The starting design is a 125-residue nanobody (VHH) that sits against a glutaredoxin family protein from Bacillaceae, using its CDR loops and part of its framework.

Target sequence: MKEIMFYTRTQCPLCLKAKEALLIVQRDMQVSIKEIDIHSSDQLVERFGLMIPVVEYEGKVLQYGQIDPLKLQNQLK

Starting design: EVQLVESGGGLVEAGGSLRLSCVASGLTVRNYILAWFRQVPGQEREFVSHIGPGDGNTYYADSVKGRFTISRDNAKNAMYLQMNELKPDDTAVYYCAAKEVIEEEGYIVPLLMFWGQGTQVTVSS

The two are predicted to dock like this:
């Protein structure tokens, strides 16, 4: 099963929209979602702080900001 | 070699407006995520707004939404923050920031982030 890393923070309306997009992908594909709050690590804040939300798979960032579930499904195939 | 230079700060009465500018050299603003942060002494830097590269989307902190507008001018290699309906709580040093992201083989690669020196905004009651 493919594991998607989902980097978020609290008080983030775009993160809520991105979560909705990930749930759409999950309905059509066997994927799991690991949600990580970037404020759990200074390193994550440095890496992703201007990009949140971020969707990453196998160490590579697929999308950030506004997440397109149709594009994401194609990227994960 | 990369420099981000803020300007446009100053003293303004509550309810007033200011326009901050951030002019870049050593980078092309079109290709960067651009952002404004602010900092009150003794506190951590607070996110204000960002604009994505290209035709990128804008995003605002709840505390400034509806009052502040971020924009980019690729011809002048600059970004702006229009601040309307200013409140004493908006008093801070404002910093511009730029984050490079590139695409390689369909993936996004986060690169370095750069900061300006800051410009003071003081809103009197």
């Amino acid at each position: 099963m493919k594991e998607i890393m989902f980097y978020t923070r609290t008080q983030c309306p775009l993160c809520l929209k991105a979560k909705e997009a990930l749930l759409i992908v999950q309905r059509d594909m066997q994927v799991s979602i690991k949600e990580i709050d970037i404020h759990s690590s200074d390193q994550l804040v440095e890496r992703f702080g201007l990009m949140i939300p971020v969707v990453e798979y196998e160490g590579k960032v697929l999308q950030y900001g506004q997440i397109d579930p149709l594009k994401l499904q194609n990227q994960l195939k | 070699e990369v420099q981000l230079v803020e300007s446009g700060g100053g003293l303004v009465e509550a309810g007033g407006s200011l326009r901050l500018s951030c002019v870049a050299s050593g980078l092309t603003v079109r290709n960067y995520i651009l952002a404004w942060f602010r900092q009150v002494p003794g506190q951590e830097r607070e996110f204000v707004s960002h604009i994505g590269p290209g035709d990128g989307n804008t995003y605002y902190a709840d505390s400034v939404k509806g009052r502040f507008t971020i924009s980019r001018d690729n011809a002048k290699n600059a970004m702006y923050l229009q601040m309307n309906e200013l409140k004493p709580d908006d008093t801070a040093v404002y910093y511009c920031a730029a984050k490079e992201v590139i695409e390689e083989e369909g993936y996004i690669v986060p690169l370095l982030m750069f900061w300006g020196q800051g410009t003071q905004v003081t809103v009197s009651s």

Numbering is sequential along each chain, with no antibody scheme applied. Target residues are always labelled as such, and all others are the binder's.

Ile33 and Ala35 of CDR1, framework Phe37, and Lys99 and Met113 of CDR3 gather around target Leu50, a loop residue. Lys99 also hydrogen-bonds to the backbone of target Arg47, while Val101 and Pro110 meet target Met51. Tyr107 and Ile108 lie along the target strand containing Val61, and Tyr59 of CDR2 rests on target Leu14 in a helix.

Each step makes one or two replacements in the incumbent, the best design so far. All structures and all gains or losses in binding are computed predictions, with no measurement to confirm them.

## Step 1: positions 53 and 101

What happens with Pro53Phe in CDR2 and Val101Trp in CDR3?

Result: Predicted binding is greatly reduced, and the starting design stays. Pro53 only grazes target Tyr64, while Val101 fits against target Met51 and Tyr64. The variant cannot be placed reliably, so its contacts are unknown. Large aromatic rings may crowd this patch, but neither replacement can be blamed alone.

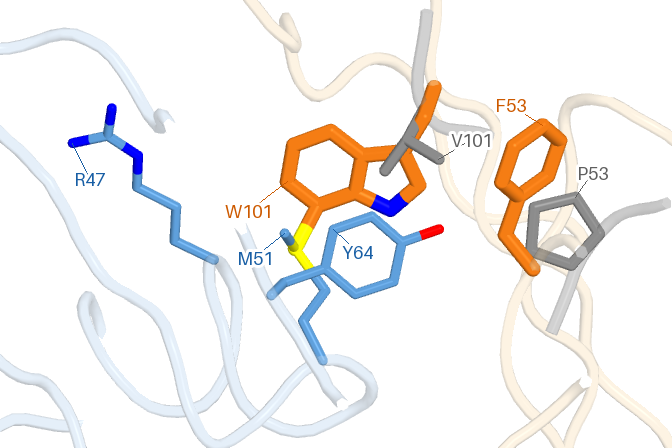
Val101Trp and Pro53Phe near target Arg47, Met51 and Tyr64, with old side chains in gray, new ones in orange and target residues in blue. Throughout, dashed lines are the polar contacts of just the one model drawn; a bond that most other predictions lack is treated as absent in the text.

## Step 2: position 107

How does Tyr107Ile, in CDR3, compare with the incumbent?

Result: It ranks worse and is dropped. Tyr107 lies against target Lys60 and Leu62, where a flat ring can cover the hydrocarbon parts of the side chains. A shorter, branched isoleucine may cover them less well, although there is no dependable model of the complex to show it.

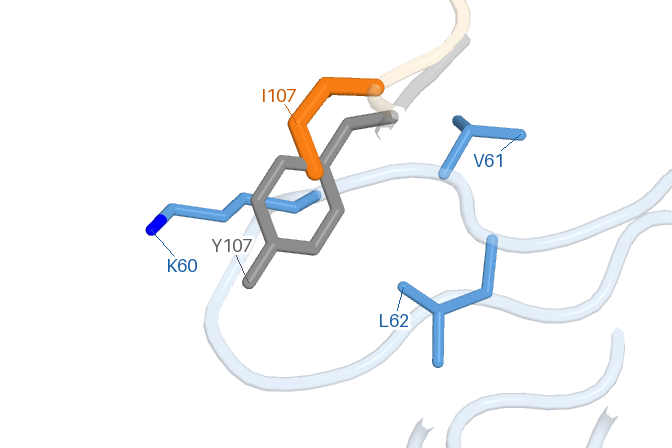
Tyr107Ile beside target Lys60, Val61 and Leu62.

## Step 3: positions 107 and 108

What do the neighbouring CDR3 replacements Tyr107Leu and Ile108Thr do together?

Result: Computed binding goes down sharply, so the incumbent stands. Ile108 forms a backbone-to-backbone hydrogen bond with target Val61 and nestles against target Val61, Gln63 and Tyr64. The pair makes this position more polar while removing the ring next door. With the variant's placement uncertain, this step cannot say which change matters.

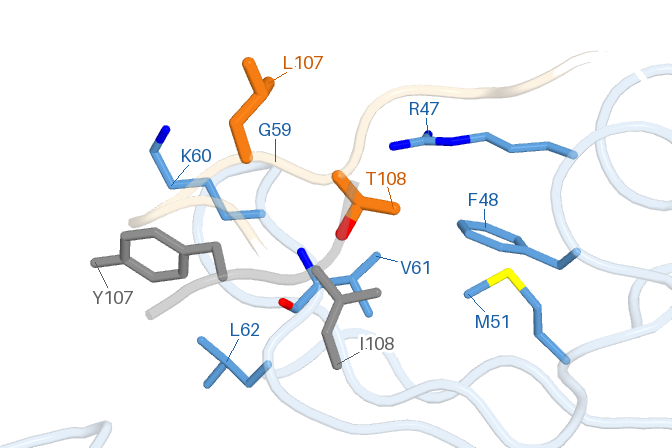
Ile108Thr and Tyr107Leu, overlaid on the earlier design's pose, with target Met51, Lys60, Val61 and Leu62 among the residues drawn.

## Step 4: position 107

How does a larger ring fare in Tyr107Trp?

Result: The replacement is predicted to diminish binding, and tyrosine stays. No trustworthy pose shows whether tryptophan still reaches target Lys60 and Leu62. Aromatic character alone seems insufficient here, so tyrosine's dimensions or its hydroxyl may matter.

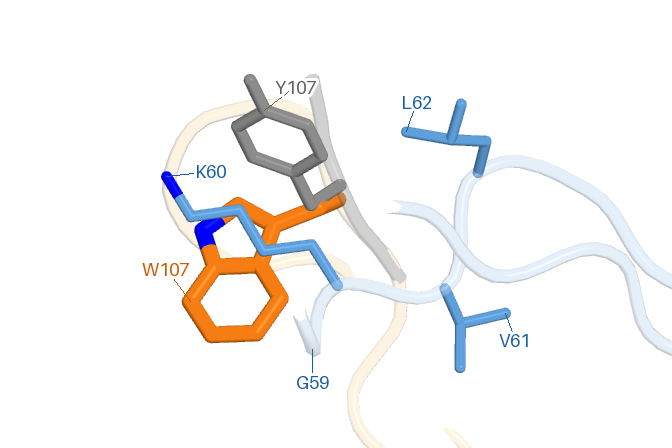
Tyr107Trp beside target Gly59, Lys60, Val61 and Leu62.

## Step 5: positions 59 and 108

What follows from adding charges through Tyr59Arg in CDR2 and Ile108Glu in CDR3?

Result: Predicted affinity decreases steeply, and neither is kept. Tyr59 covers target Leu14, and Ile108 sits in largely nonpolar surroundings by target Val61 and Tyr64. Stripping water from a charged group is costly without a partner for it, which could explain a loss at either site. The new contacts cannot be established.

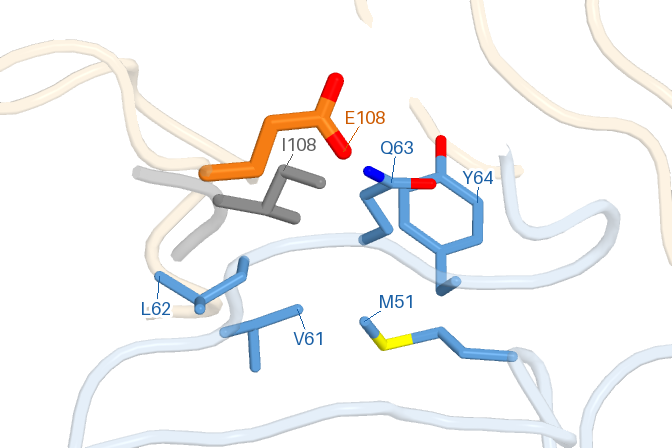
Ile108Glu among target Met51, Val61, Leu62, Gln63 and Tyr64.

## Step 6: position 107

What does Tyr107Leu do on its own?

Result: The variant ranks worse, though by less than the pair in step 3, and is set aside. Its binding geometry is unresolved. Isoleucine, tryptophan and leucine all trail tyrosine, suggesting that the surface at target Lys60 and Leu62 rewards a particular fit more than general hydrophobicity.

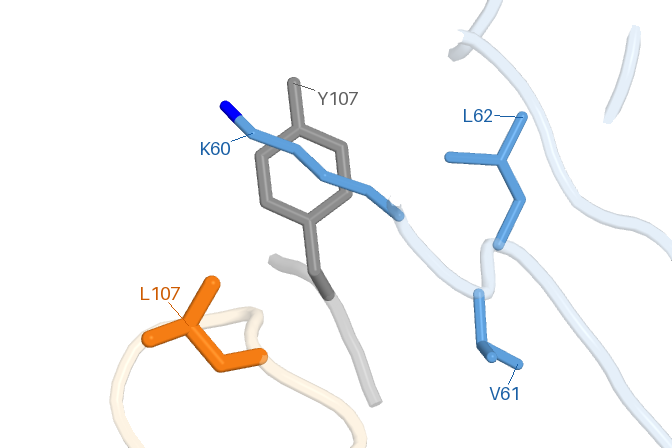
Tyr107Leu next to target Lys60, Val61 and Leu62.

## Step 7: position 35

Does Ala35Met, in CDR1, raise or lower predicted binding?

Result: Predicted binding is reduced by a wide margin, so alanine remains. Its methyl group touches target Leu50, which other binder side chains already surround. Methionine is chemically compatible with leucine but may be too long for the space, an inference with no reliable structure to check it against.

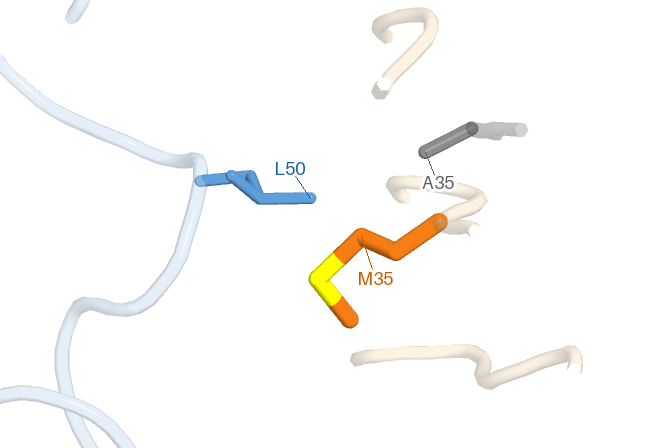
Ala35Met with target Leu50.

## Step 8: positions 99 and 101

How does the design respond to Lys99Thr and Val101Glu, both in CDR3?

Result: It ranks far worse, and the incumbent is unchanged. Lys99 both hydrogen-bonds to the backbone of target Arg47 and leans on target Leu50, and threonine is probably too short to do both. Glutamate puts a charge where Val101 meets target Met51 and Tyr64. Either could hurt, and the variant's pose is too uncertain to tell.

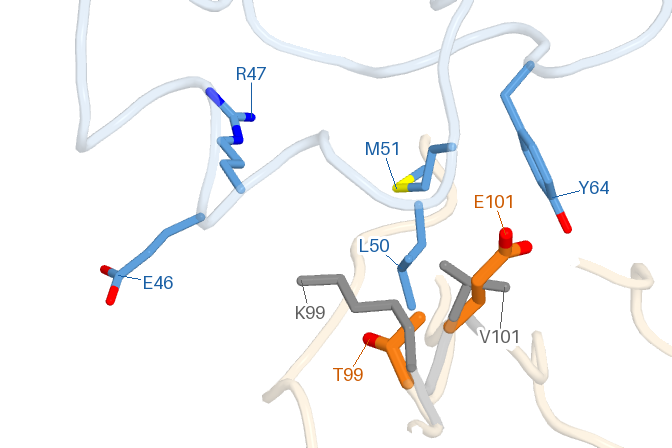
Lys99Thr and Val101Glu, superimposed on the earlier design's pose, near target Glu46, Arg47, Leu50, Met51 and Tyr64.

## Step 9: positions 33 and 57

What is the effect of Ile33Tyr in CDR1 with Asn57Ser in CDR2?

Result: The pair is predicted to diminish binding severely and is discarded. Ile33 presses against target Leu50, whereas Asn57 only brushes target Gln66. Crowding by the tyrosine ring is plausible, but no convincing pose emerges, and a contribution from serine cannot be excluded.

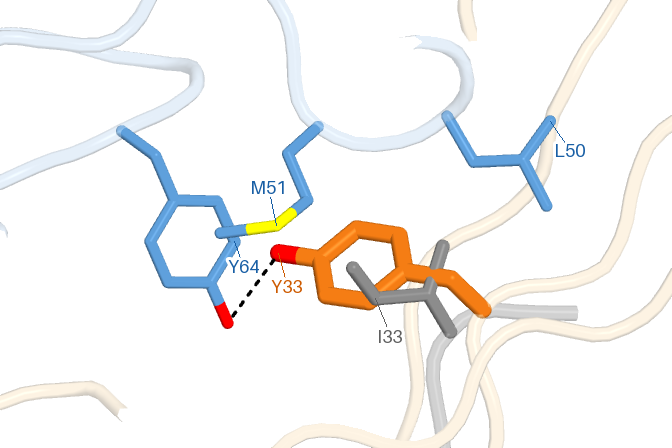
Ile33Tyr near target Leu50, Met51 and Tyr64.

## Step 10: position 108

What does Ile108Thr do by itself?

Result: Computed binding goes up, and this variant becomes the incumbent. Thr108 keeps the backbone hydrogen bond to target Val61 and the packing against target Val61 and Tyr64, but gives up target Gln63. Elsewhere, Glu103 gains a hydrogen bond to target Tyr64, Lys99 reaches target Met51, and Pro110 reaches target Arg47. Val101 loses touch with target Tyr64, as does Tyr107 with target Leu62.

Threonine is branched like isoleucine but smaller, which may let CDR3 settle differently. The same replacement is part of the large loss in step 3, so its benefit appears to depend on the residue at position 107.

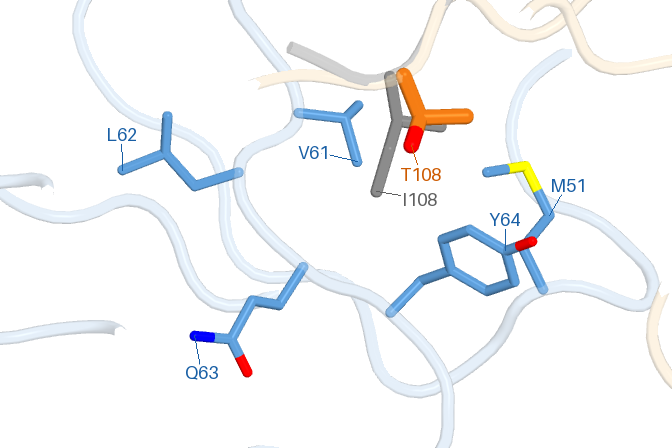
Ile108Thr among target Met51, Val61, Leu62, Gln63 and Tyr64.

## Step 11: positions 50 and 101

With Thr108 in place, what comes of His50Arg in CDR2 and Val101Ile in CDR3?

Result: Predicted affinity increases, and both are carried forward. The binder's His50 scarcely reaches target Leu50, whereas Arg50 hydrogen-bonds to the backbone of target Leu50 and Ile52. Arginine's length and hydrogen-bond donors suit the exposed carbonyls of a loop. Ile101, one carbon larger than valine, keeps target Met51 and restores contact with target Tyr64. Both could contribute, and this step does not separate them.

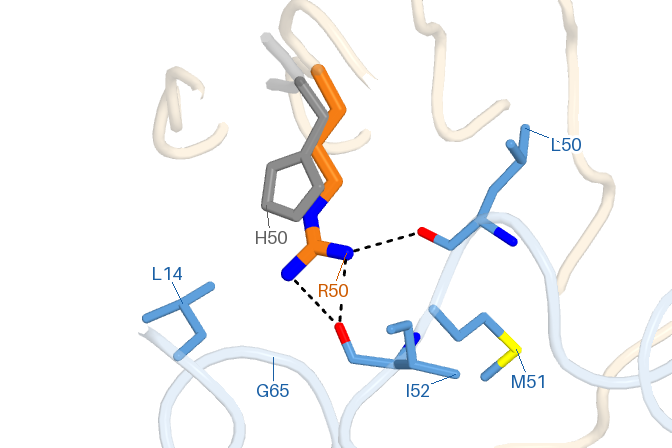
His50Arg with target Leu14, Leu50, Met51, Ile52 and Gly65.

## Step 12: positions 97 and 113

How do Ala97Gly and Met113Leu, near opposite ends of CDR3, fare?

Result: Together they are predicted to boost binding, and both join the incumbent. Gly97 gives up most of alanine's contact with target Leu50. Leu113 touches target Glu46 and Leu50, as Met113 does in the preceding design, and framework Trp115 now meets target Leu50 too. The pair may make room for that ring, though neither replacement is tested alone.

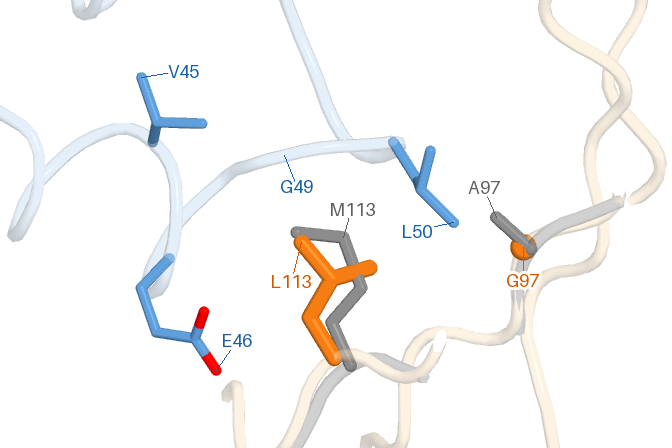
Met113Leu and Ala97Gly near target Val45, Glu46, Gly49 and Leu50.

## Step 13: positions 33 and 97

What happens with Ile33Met in CDR1 and Gly97Leu in CDR3?

Result: The variant ranks far worse and is rejected. In the incumbent, Ile33 rests on target Tyr64. Met33 adds target Leu50 and Met51, Leu97 also presses on target Leu50, and Gly106 gains a backbone hydrogen bond with target Gln75. However, Lys99 loses its packing against target Leu50 and Met51, and Pro110 parts from target Phe48. The new side chains may displace better-fitting neighbours, so added contacts need not mean a better interface.

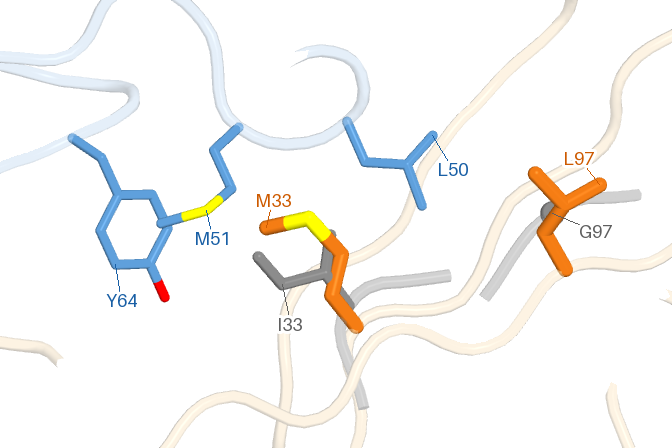
Ile33Met and Gly97Leu around target Leu50, Met51 and Tyr64.

## Step 14: positions 50 and 108

What if Arg50His and Thr108Ile restore two starting residues?

Result: Computed binding goes down, so Arg50 and Thr108 stay. His50 lacks arginine's hydrogen bonds to the target loop and only skims target Leu14 and Leu50. Ile108 regains target Gln63 and Tyr107 regains target Leu62, but Glu103 loses its hydrogen bond to target Tyr64, and Leu113 leaves target Glu46. The recovered packing apparently does not repay these losses.

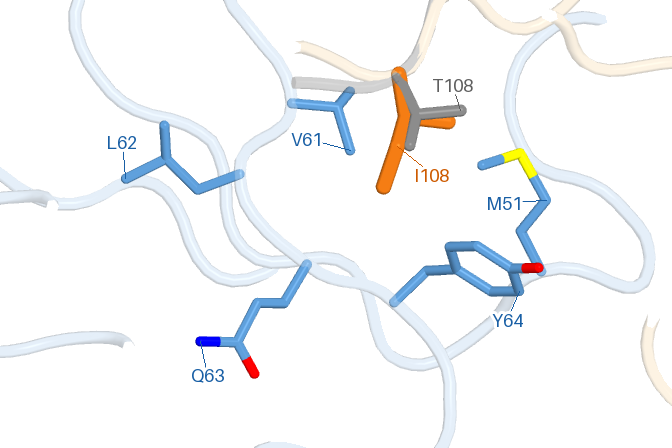
Thr108Ile among target Met51, Val61, Leu62, Gln63 and Tyr64.

## Step 15: positions 50 and 101

How does Arg50Gly combined with Ile101Trp compare?

Result: Predicted affinity decreases greatly, and the incumbent holds. Glycine has no side chain to reach the backbone of target Leu50 and Ile52, and tryptophan may overfill isoleucine's place by target Met51 and Tyr64. The complex cannot be modelled with confidence. Trp101 also features in the large loss of step 1, but both times it has a companion replacement.

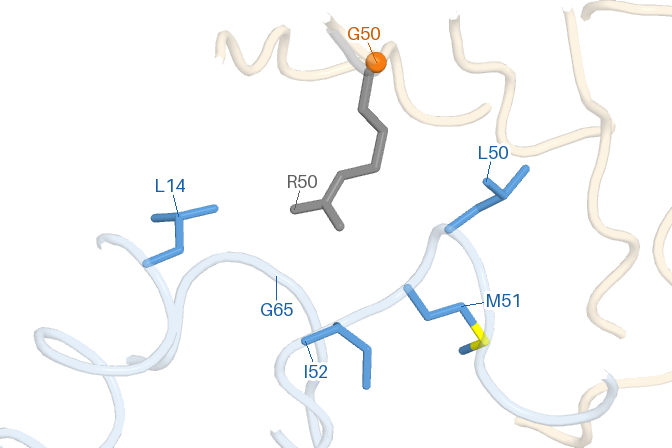
Arg50Gly, laid over the earlier design's pose, with target Leu14, Leu50, Met51, Ile52 and Gly65.

## Step 16: position 35

What does adding a hydroxyl through Ala35Ser do?

Result: Predicted binding is sharply reduced, and alanine is retained. Serine would put a polar group against target Leu50, perhaps without a hydrogen-bond partner, although its actual placement is uncertain. Taken with the methionine of step 7, this suggests that position 35 needs to be both small and nonpolar.

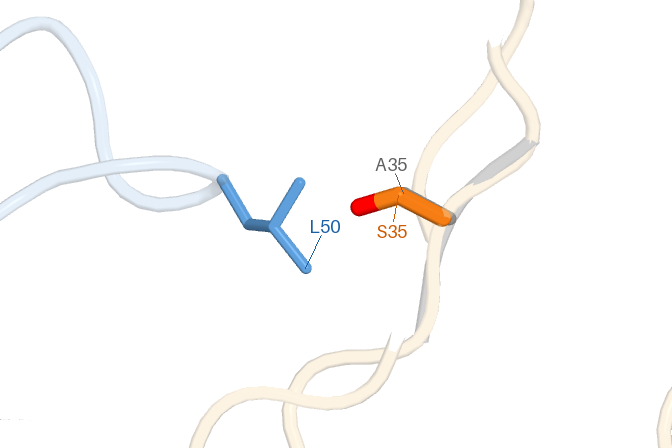
Ala35Ser, overlaid on the earlier design's pose, beside target Leu50.

## Step 17: position 50

Where does Arg50Tyr rank against the incumbent?

Result: It ranks worse and is not adopted. Tyr50 settles against target Leu14 instead of bonding to the backbone of target Leu50 and Ile52. The incumbent's hydrogen bond from Asn57 to target Gln66 also disappears. Ring packing seems a poor exchange for these polar contacts.

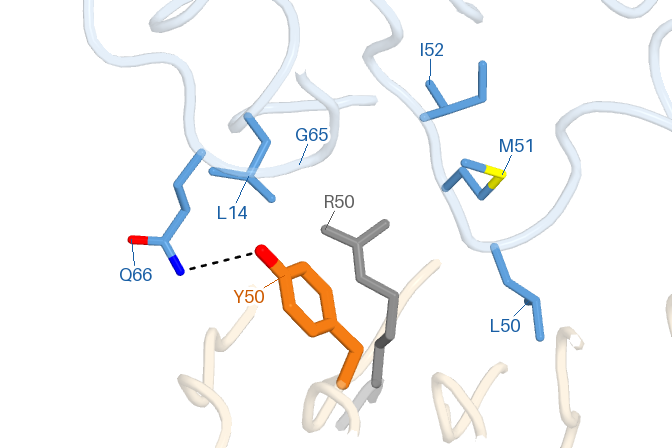
Arg50Tyr with target Leu14, Leu50, Met51, Ile52, Gly65 and Gln66.

## Step 18: positions 59 and 107

What follows from Tyr59Glu in CDR2 and Tyr107Arg in CDR3?

Result: Computed binding goes down steeply, and both tyrosines stay. In the incumbent, Tyr59 covers target Leu14 and hydrogen-bonds to its backbone, while Glu59 touches target Gln66 instead. Arg107 still lies against target Lys60, but brings positive charge next to positive charge. The hydrogen bonds from Asn57 to target Gln66 and from Glu103 to target Tyr64 vanish, though the binder's Arg45 gains a backbone hydrogen bond with target Arg9. Repulsion and lost contacts may both contribute.

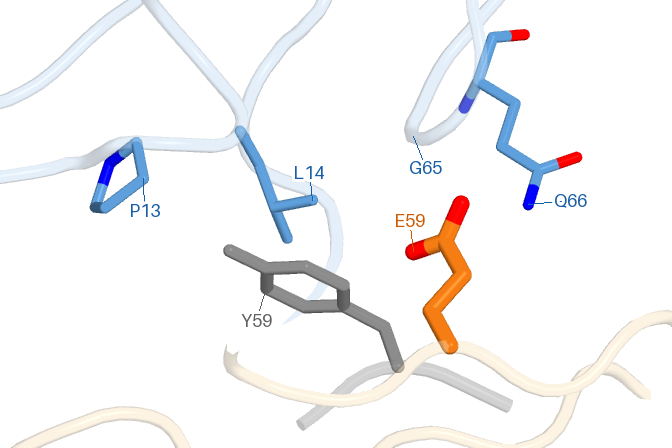
Tyr59Glu near target Pro13, Leu14, Gly65 and Gln66.

## Step 19: position 50

What does Arg50His do alone?

Result: It is predicted to diminish binding, so arginine remains. Histidine makes only glancing contact with target Leu14 and Leu50, and the hydrogen bonds to the backbone of target Leu50 and Ile52 are gone. Unlike steps 11 and 14, this comparison isolates arginine's advantage over histidine, which probably comes from its longer reach.

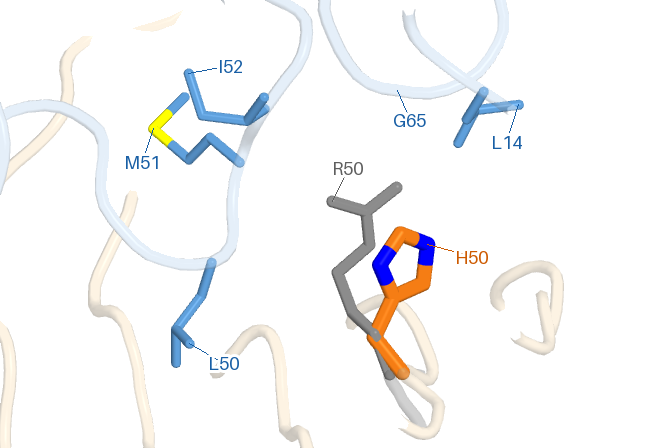
Arg50His with target Leu14, Leu50, Met51, Ile52 and Gly65.

## The best design and what the target wants

The best design is the incumbent from step 12, which ranks far better than the start. It carries His50Arg, Ala97Gly, Val101Ile, Ile108Thr and Met113Leu, and its interface is predicted with confidence.

Final design: EVQLVESGGGLVEAGGSLRLSCVASGLTVRNYILAWFRQVPGQEREFVSRIGPGDGNTYYADSVKGRFTISRDNAKNAMYLQMNELKPDDTAVYYCGAKEIIEEEGYTVPLLLFWGQGTQVTVSS

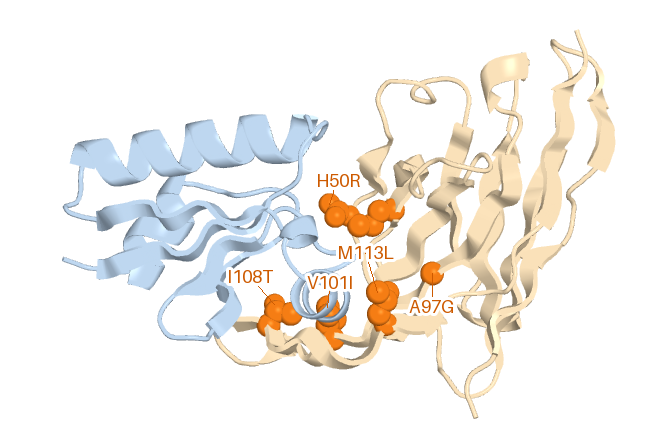
The whole final complex, with the target in pale blue, the binder in pale orange and the side chains that differ from the start as orange spheres.

The predictions favor a snug nonpolar pocket for target Leu50, built from Ala35, Phe37, Leu113, Trp115 and the stem of Lys99. Position 35 does best as alanine, and Gly97 and Leu113 are supported as a pair. Beside this pocket, they favor medium-sized aliphatic residues at positions 33 and 101, near target Met51 and Tyr64, although that evidence comes only from paired replacements.

They also favor hydrogen bonds to the target's backbone. Arginine at binder position 50 is the clearest case, supported by Lys99 reaching target Glu46 and Arg47 and by Tyr59 reaching target Leu14. Along the target strand, the preferred combination is Tyr107 against target Lys60 and a compact Thr108 bonded to target Val61, with Glu103 bonding to target Tyr64.

What the predictions disfavor is added length or polarity at position 35, other hydrophobic residues in place of Tyr107, and a ring in place of Arg50. Less directly, the paired replacements argue against extra bulk around target Leu50 and Met51, charges on the nonpolar contacts at positions 59, 101 and 108, and a positive side chain beside target Lys60.